# Mutating a minibinder against the chloroplast ATP synthase epsilon chain

The target is the chloroplastic ATP synthase epsilon chain from Cryptophyceae.

Target sequence: MALHINIIAPDRTVWDANAEEVILPSSTGQLGILRGHAPLLTALDIGVMRVRIEKDWTPIVLMGGFAEVENDELTILVNGAEEGSKINKDEAEKELEEMTMRFNEATSSKERIQATQNLRKARARVQAASA

Starting binder sequence: DPVREETLEFDATVNGRELHFEVTLLIDERDEPFLLAVRYRADAPGISSEQLLLPDPDGEFEIPLGPGRRIRVRYR

Folding the sequences together gives this model.
Amino acid sequence: MALHINIIAPDRTVWDANAEEVILPSSTGQLGILRGHAPLLTALDIGVMRVRIEKDWTPIVLMGGFAEVENDELTILVNGAEEGSKINKDEAEKELEEMTMRFNEATSSKERIQATQNLRKARARVQAASA
Amino acid sequence: DPVREETLEFDATVNGRELHFEVTLLIDERDEPFLLAVRYRADAPGISSEQLLLPDPDGEFEIPLGPGRRIRVRYR
Repeated sequence: MALHINIIAPDRTVWDANAEEVILPSSTGQLGILRGHAPLLTALDIGVMRVRIEKDWTPIVLMGGFAEVENDELTILVNGAEEGSKINKDEAEKELEEMTMRFNEATSSKERIQATQNLRKARARVQAASA
Repeated sequence: DPVREETLEFDATVNGRELHFEVTLLIDERDEPFLLAVRYRADAPGISSEQLLLPDPDGEFEIPLGPGRRIRVRYR
């Protein structure tokens, strides 16, 4: 009846639940998964995953990885994940200001690439904390 | 822009499915890696995806493959 979700880091299972709907930050755009979805494998961007249980949506920050759905099992392999309710909004907003400043100050190709990734993480954390 | 690239291809199993990986390491002029681009494809043609990883403090990268399974990438 429901979609079973596992979020797994190399050292632990981060999150395990049943849900009715999931929206993933796929590298090709937002991807919605419902029960009965055809088999799929996709890469994930740094971004916010949203999980619906009944009428409630839970935001979870994903730090990139892979997602596979098959037989109503959604397995997410990540480098890191953080549930939005555990994020301090004020600290996330301060971090976003700091990463924005570092992005604007970046001058080398290396600095710009690293600042871009850090800025995406900071934006996702604020977005998830504000849900 | 003094960026050097090194690319490696391999197959690995992720959650019971075999994937073909192409990983590209970006290395600065001091031989310090600063980005790993991970691309993969399944058996379906034309499907590819790319994920960009930043190094940990030791300059290494980690690609998760499943519970207790990972590939670590380092440049010496």

Every structure and binding outcome here is a computed prediction, not a measurement.

## Round 1: L26P/E62L

In the starting design, the first baseline, binder L26 grazes target I113, and binder E62 grazes target P10 and N79. Is predicted binding preserved, improved or reduced following L26P/E62L?

Result: Greatly reduced. No reliable pose emerges. Neither old residue makes much contact, so one possible cause is proline disrupting the binder's second strand.

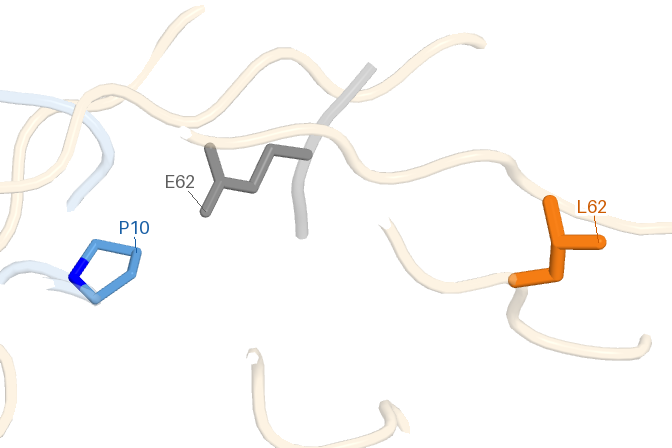
E62L is overlaid on the baseline pose, with the old side chain gray, the new one orange and target P10 blue. Each close-up shows one of several predicted models, with close polar atoms joined by dashes; the text goes by what most predictions agree on, which may be fewer bonds.

## Round 2: D1E/F21E/D28G/L65K

Binder D1 hydrogen-bonds to target S109, F21 rests against target F66, D28 forms a salt bridge with target K110, and L65 brushes target L77. Does D1E/F21E/D28G/L65K make this a weaker predicted binder?

Result: Yes, far weaker. The variant cannot be placed with confidence. Charging two hydrophobic positions and removing a salt-bridge partner could each contribute.

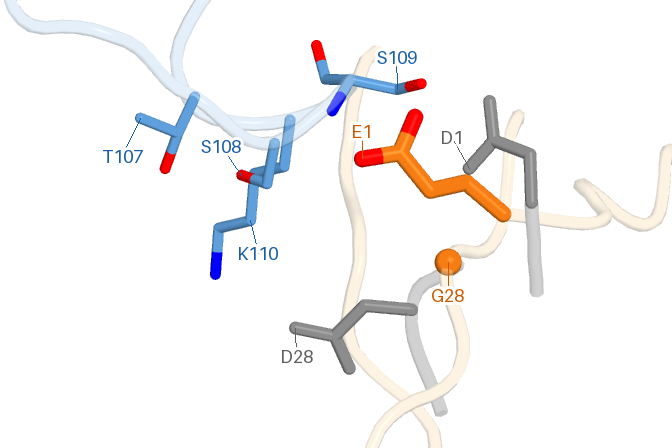
D1E and D28G are overlaid on the baseline pose beside target T107, S108, S109 and K110.

## Round 3: L19F/L35I/Q51S

Binder L19 contacts target L41, L35 meets target I113, and Q51 lies over target G64 and G65. What is the effect of L19F/L35I/Q51S on modelled binding?

Result: Unfavourable: predicted binding suffers. The pose is uncertain. Serine may be too short to cover the target's glycines, though either of the other mutations could be responsible.

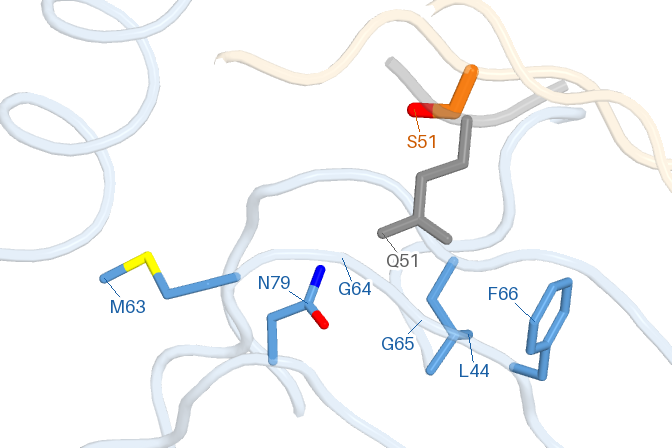
Q51S is overlaid on the baseline pose near target G64, G65 and F66.

## Round 4: D1A/L19E/S49G/I63V

Binder D1 and S49 hydrogen-bond to target S109 and S27, respectively. Binder L19 leans on target L41, and I63 skims target F66. Is D1A/L19E/S49G/I63V expected to bind worse than the baseline?

Result: Yes, far worse. There is no dependable pose. Plausibly, glutamate is a poor neighbour for target L41, while alanine and glycine give up side-chain hydrogen bonding.

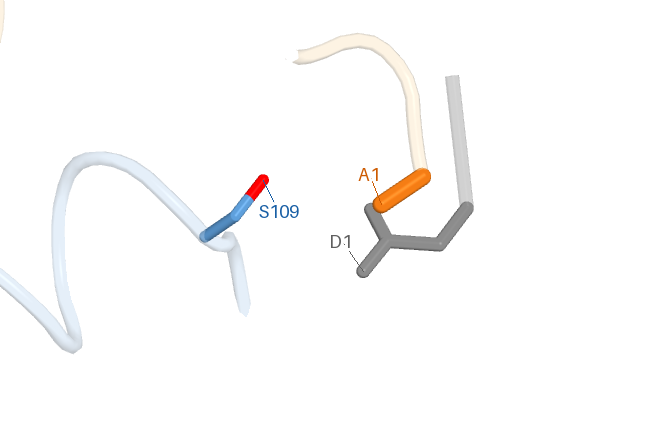
D1A is shown with target S109.

## Round 5: D1H/N15Q/L35F/L52S

Binder D1 hydrogen-bonds to target S109, while N15 hydrogen-bonds to target E68 and touches T75. Binder L35 and L52 contact target I113 and Q117, respectively. Should D1H/N15Q/L35F/L52S bind worse than the baseline?

Result: Yes, it is predicted to bind worse. Its placement is unresolved. The longer glutamine may misalign a hydrogen bond, and serine offers less packing surface than leucine.

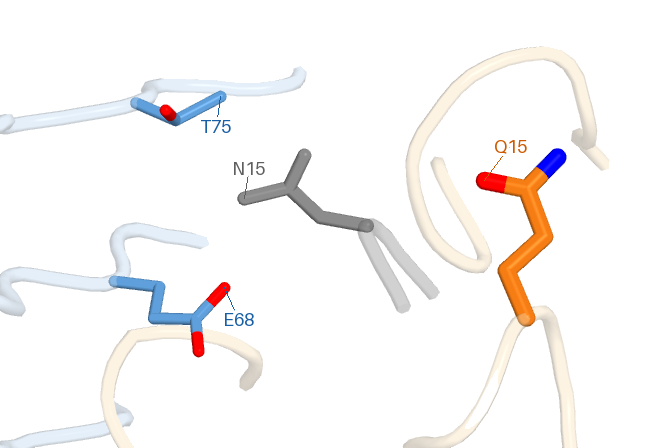
N15Q is overlaid on the baseline pose beside target E68 and T75.

## Round 6: V14R/P67Y/G68N

Binder V14 grazes target L77, P67 sits against target I8, and G68 shares a backbone hydrogen bond with target P10. Does V14R/P67Y/G68N improve predicted binding?

Result: No, it makes it much worse. No convincing complex forms in the prediction. Arginine and tyrosine might crowd the hydrophobic patch around target I8 and L77, but the mutations cannot be judged separately.

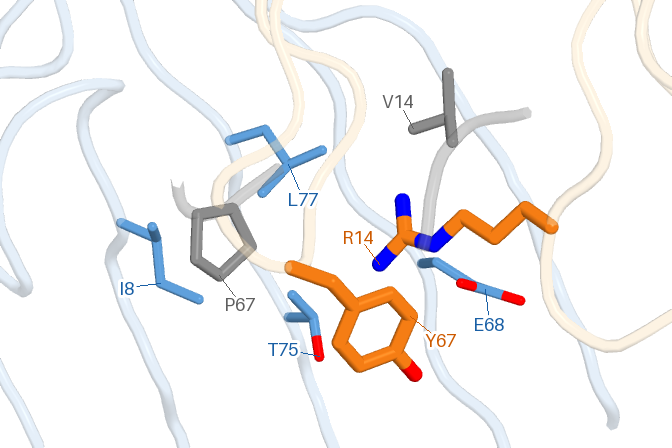
V14R and P67Y are overlaid on the baseline pose near target I8, E68, T75 and L77.

## Round 7: Y40P/Q51M/L54E/P67L

Binder Y40 covers target L41, T42, A43 and F66, hydrogen-bonding to the backbone of T42 and A43. Binder Q51 contacts target G64 and G65, L54 meets target Q114 and Q117, and P67 touches target I8. Is predicted binding preserved, improved or reduced following Y40P/Q51M/L54E/P67L?

Result: Improved, and this variant becomes the baseline. Binder P40 loses the hydrogen bonds but retains target L41, A43 and F66. M51 additionally reaches target F66, E54 trades its packing for a salt bridge with target K121, and L67 spans target I8 and R12. Elsewhere, binder V38 gains target F66, the S48 backbone hydrogen-bonds to target S27, and L35 loses its packing against target I113. Broader nonpolar contact and the new charge pair probably outweigh the losses, though no single mutation can be credited.

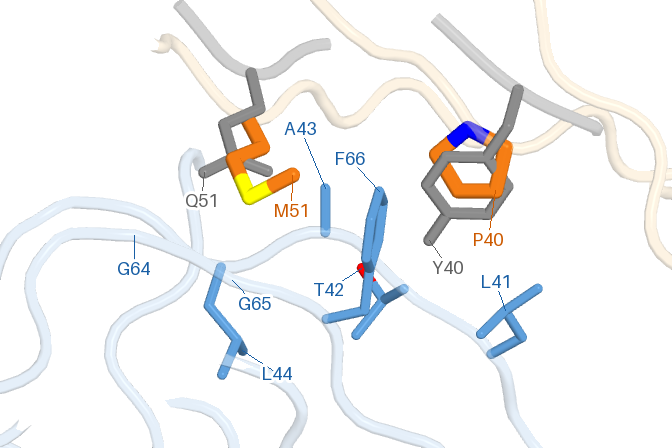
Q51M and Y40P are shown with target L41, T42, A43, G64, G65 and F66.

## Round 8: L19W/D28E/P40V

Binder L19 touches target L41, D28 pairs with target K110, and P40 rests on target L41, A43 and F66. Does L19W/D28E/P40V make this a weaker predicted binder?

Result: Yes, much weaker. No trustworthy pose is available. Tryptophan may be too bulky, and position 19 may favour leucine, although its replacements have always come with other mutations.

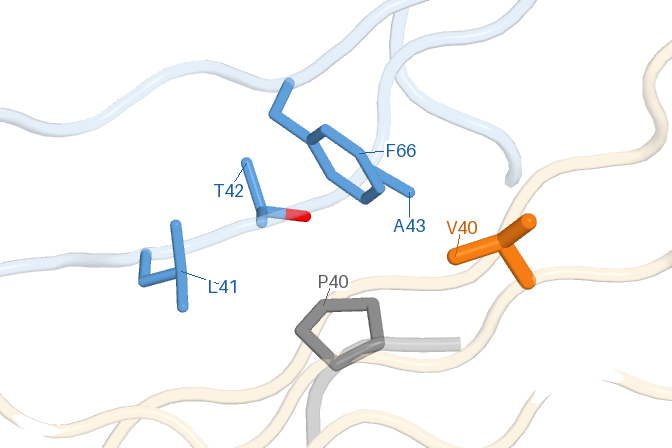
P40V is overlaid on the baseline pose beside target L41, T42, A43 and F66.

## Round 9: V14A/L53N/G68V

Binder V14 and L53 lightly touch target L77 and N79, respectively, and the G68 backbone bonds to that of target P10. How does V14A/L53N/G68V affect modelled binding?

Result: Very unfavourably: predicted binding suffers badly. The pose is unreliable. Branched valine may strain the loop at 68, while the other mutations could destabilise the binder's strands.

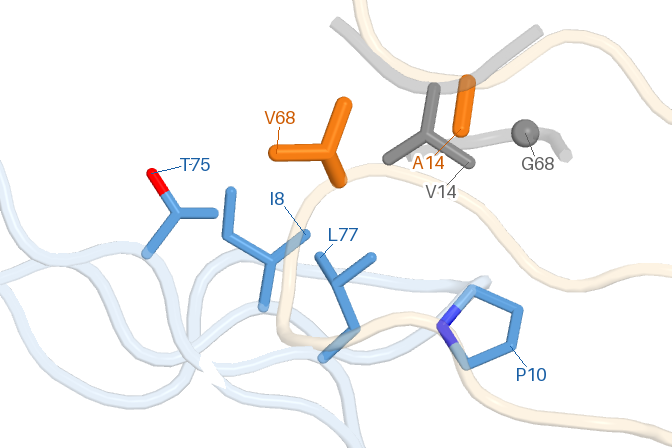
G68V and V14A are overlaid on the baseline pose near target I8, P10, T75 and L77.

## Round 10: M51H/R69E

Binder M51 lies across target G64, G65 and F66, while R69 only brushes target P10. Is M51H/R69E expected to bind worse than the baseline?

Result: Yes, worse. Binder H51 keeps that packing and adds hydrogen bonds to target N79 and the G65 backbone, while E69 makes no lasting contact. Binder V3 gains target I113, but binder S49, E62 and P64 lose contacts with target A43, N79 and V78, respectively. The new hydrogen bonds may not repay burying a polar ring, and the charge reversal may also matter.

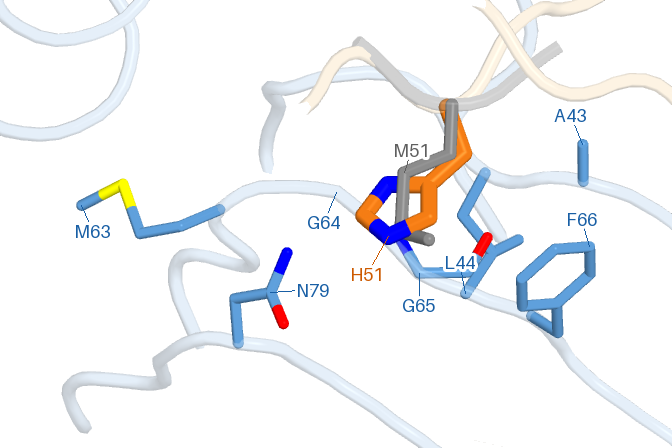
M51H is shown with target G64, G65, F66 and N79.

## Round 11: V3T/E50V/L52T/G66V

Binder L52 rests against target Q117. The other contacts are faint: binder V3 with target S109 and K110, E50 with target A43 to D45, and G66 with target I8 to P10 and L77. Should V3T/E50V/L52T/G66V bind worse than the baseline?

Result: Yes, it is predicted to bind far worse. The binder finds no clear placement. Valine may not fit where glycine approaches the target, but the contacts do not settle the cause.

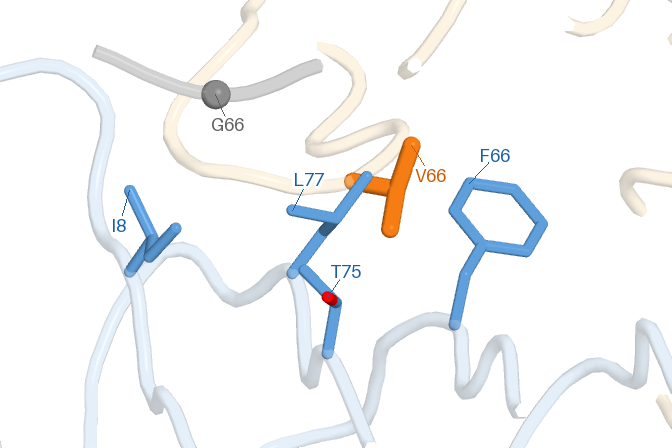
G66V is overlaid on the baseline pose near target I8, F66, T75 and L77.

## Round 12: P40G/M51A/L67A

Binder P40 contacts target L41, A43 and F66, M51 covers target G64 to F66, and L67 meets target I8 and R12. Does P40G/M51A/L67A improve predicted binding?

Result: No, it makes it worse. Binder G40 and A67 have no stable contacts, and A51 retains only target G65 and F66. The pose shifts, bringing binder V3 to target K110 and the L52 backbone to target N79, but losses include binder R17's salt bridge with target E70 and F21's packing against target F66. Together, the three larger side chains probably help seat the binder.

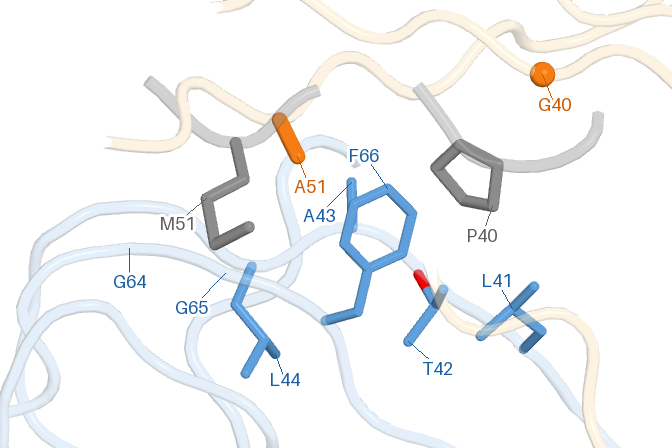
M51A and P40G are shown with target L41, A43, G64, G65 and F66.

## Round 13: P40E/M51Q/L67R

Binder P40 and M51 share target F66, with P40 also on target L41 and A43 and M51 on target G64 and G65. Binder L67 touches target I8 and R12. Is predicted binding preserved, improved or reduced following P40E/M51Q/L67R?

Result: Sharply reduced. No credible pose results. A charge at 40 likely suits the nonpolar patch poorly, and arginine at 67 might be repelled by target R12.

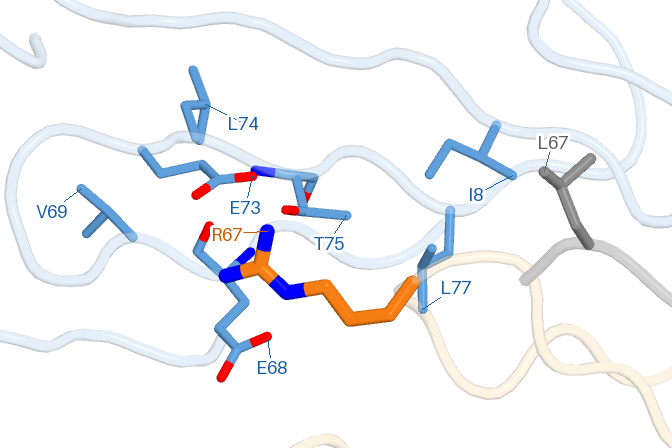
L67R is overlaid on the baseline pose near target I8, E68, T75 and L77.

## Round 14: P40F/E62T/G68N

Binder P40 sits on target L41, A43 and F66. The backbones of binder E62 and G68 hydrogen-bond to target N79 and P10, respectively. Does P40F/E62T/G68N make this a weaker predicted binder?

Result: No, a stronger one in the prediction, and it becomes the baseline. Binder F40 adds target T42, T62 adds packing against target N79, and both backbone bonds persist. Binder N15 gains packing against target E68, while binder V38, S48 and L67 lose contacts with target F66, S27 and I8, respectively. The aromatic ring plausibly fills the hydrophobic patch better, though its contribution is not isolated. G68N also appears in round 6, so its companions may explain that loss.

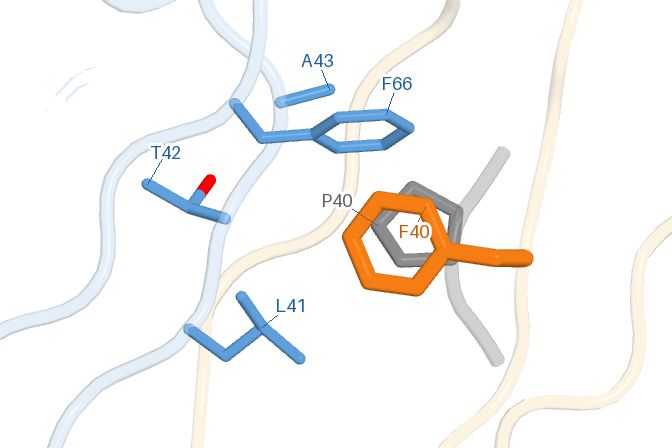
P40F is shown with target L41, T42, A43 and F66.

## Round 15: M51L/L67A

Binder M51 stretches over target G64, G65 and F66, and L67 contacts target R12. What does M51L/L67A do to modelled binding?

Result: The effect is strongly unfavourable, and the predicted pose is uncertain. Branched leucine may fit against the glycines less well than flexible methionine. Alternatively, shortening L67 may be costly, which would also fit round 12.

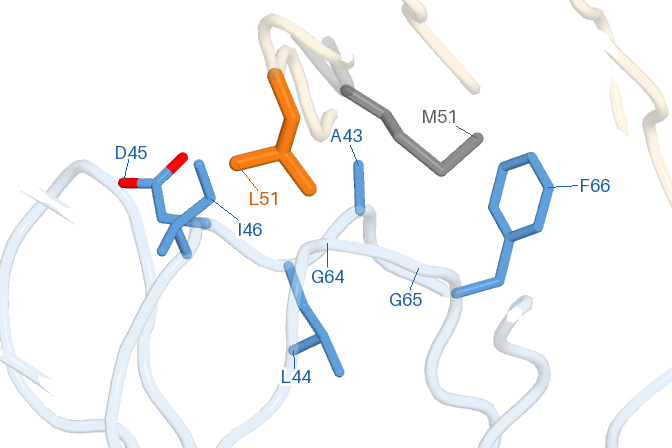
M51L is overlaid on the baseline pose near target A43, G64, G65 and F66.

## Round 16: F40I/M51Q

Binder F40 covers target L41, T42, A43 and F66, next to binder M51 on target G64 to F66. Is F40I/M51Q expected to bind worse than the baseline?

Result: Yes, far worse. Binder I40 keeps only target F66, and Q51 moves to target S27 and A43. The pose shifts, gaining contacts at target L77, T75 and P39 while losing packing at S108, S109 and E68. This suggests that F40 and M51 jointly hold the binder in register.

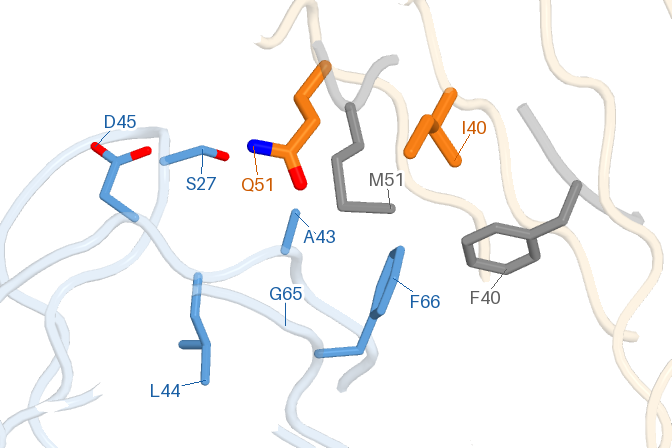
M51Q and F40I are shown near target S27, A43, G65 and F66, with the baseline binder overlaid on the new pose.

## Round 17: V38K/N68R

Binder V38 skims target F66, and N68 shares a backbone hydrogen bond with target P10. Should V38K/N68R bind worse than the baseline?

Result: Yes, it is predicted to bind much worse. No well-defined pose emerges. Lysine may bring an unpaired charge into the packing around target F66, though arginine could also disturb the binder's loop.

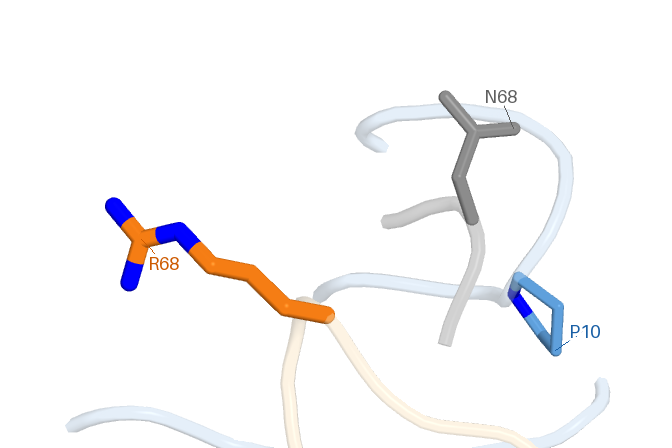
N68R is overlaid on the baseline pose beside target P10.

## Round 18: G46T/S49T

Binder G46 has no persistent target contact, while S49, in the same loop, hydrogen-bonds to the backbone of target A43. Does G46T/S49T improve predicted binding?

Result: Yes, and both mutations are kept. Binder T46 rests against target L41, although T49 only grazes target A43. Between them, binder I47 gains target L31 and L40, and the S48 backbone hydrogen-bonds to target T42. The threonines may settle the loop into a shape that fits the target more closely.

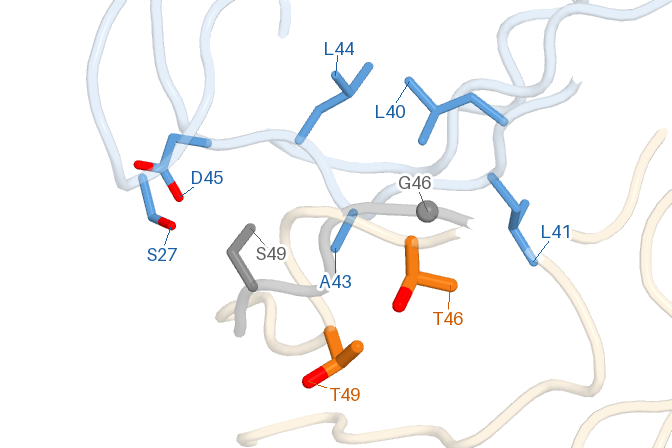
S49T and G46T are shown with target S27, L40, L41 and A43.

## What this target wants from a binder

The best design comes from round 18 and carries Y40F/G46T/S49T/Q51M/L54E/E62T/P67L/G68N relative to the start. It is predicted to bind far better than the starting design, with a confidently modelled interface.

Final sequence: DPVREETLEFDATVNGRELHFEVTLLIDERDEPFLLAVRFRADAPTISTEMLLEPDPDGEFTIPLGLNRRIRVRYR

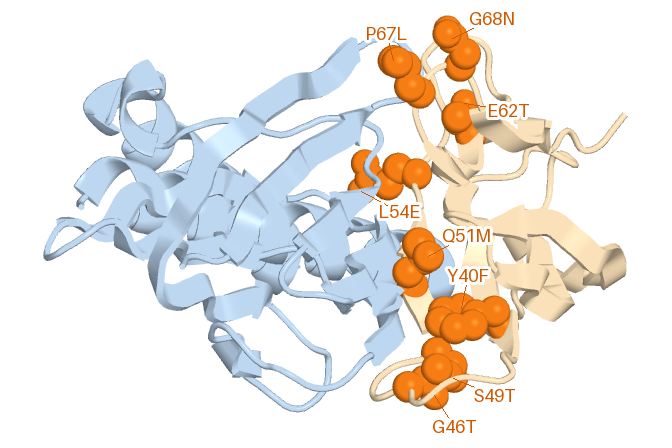
The final complex shows the target in pale blue and the binder in pale orange, with side chains that differ from the start as orange spheres.

The predictions favour nonpolar coverage of target L41, A43, G65 and F66, with phenylalanine at binder position 40 and methionine at 51, flanked by binder L19, F21 and I63. They also favour threonines at 46 and 49, in a loop that lays binder I47 against target L31 and L40 and hydrogen-bonds along target L41 to A43.

Around this centre, the favoured design pairs binder R17 with target E68 and E70, D28 with target K110, and E54 with target K121. Binder F34 and L52 supply hydrophobic packing against the target helix. Binder T62, P64 and L67 cover the region of target N79, P10 and R12, while position 68 bonds through its backbone as either glycine or asparagine.

The predictions disfavour variants that put charges at binder positions 19, 21, 38 or 40, shrink 40, 51 and 67 together, or replace M51. Every round combines mutations, so these preferences are firmer for the combinations than for any one residue.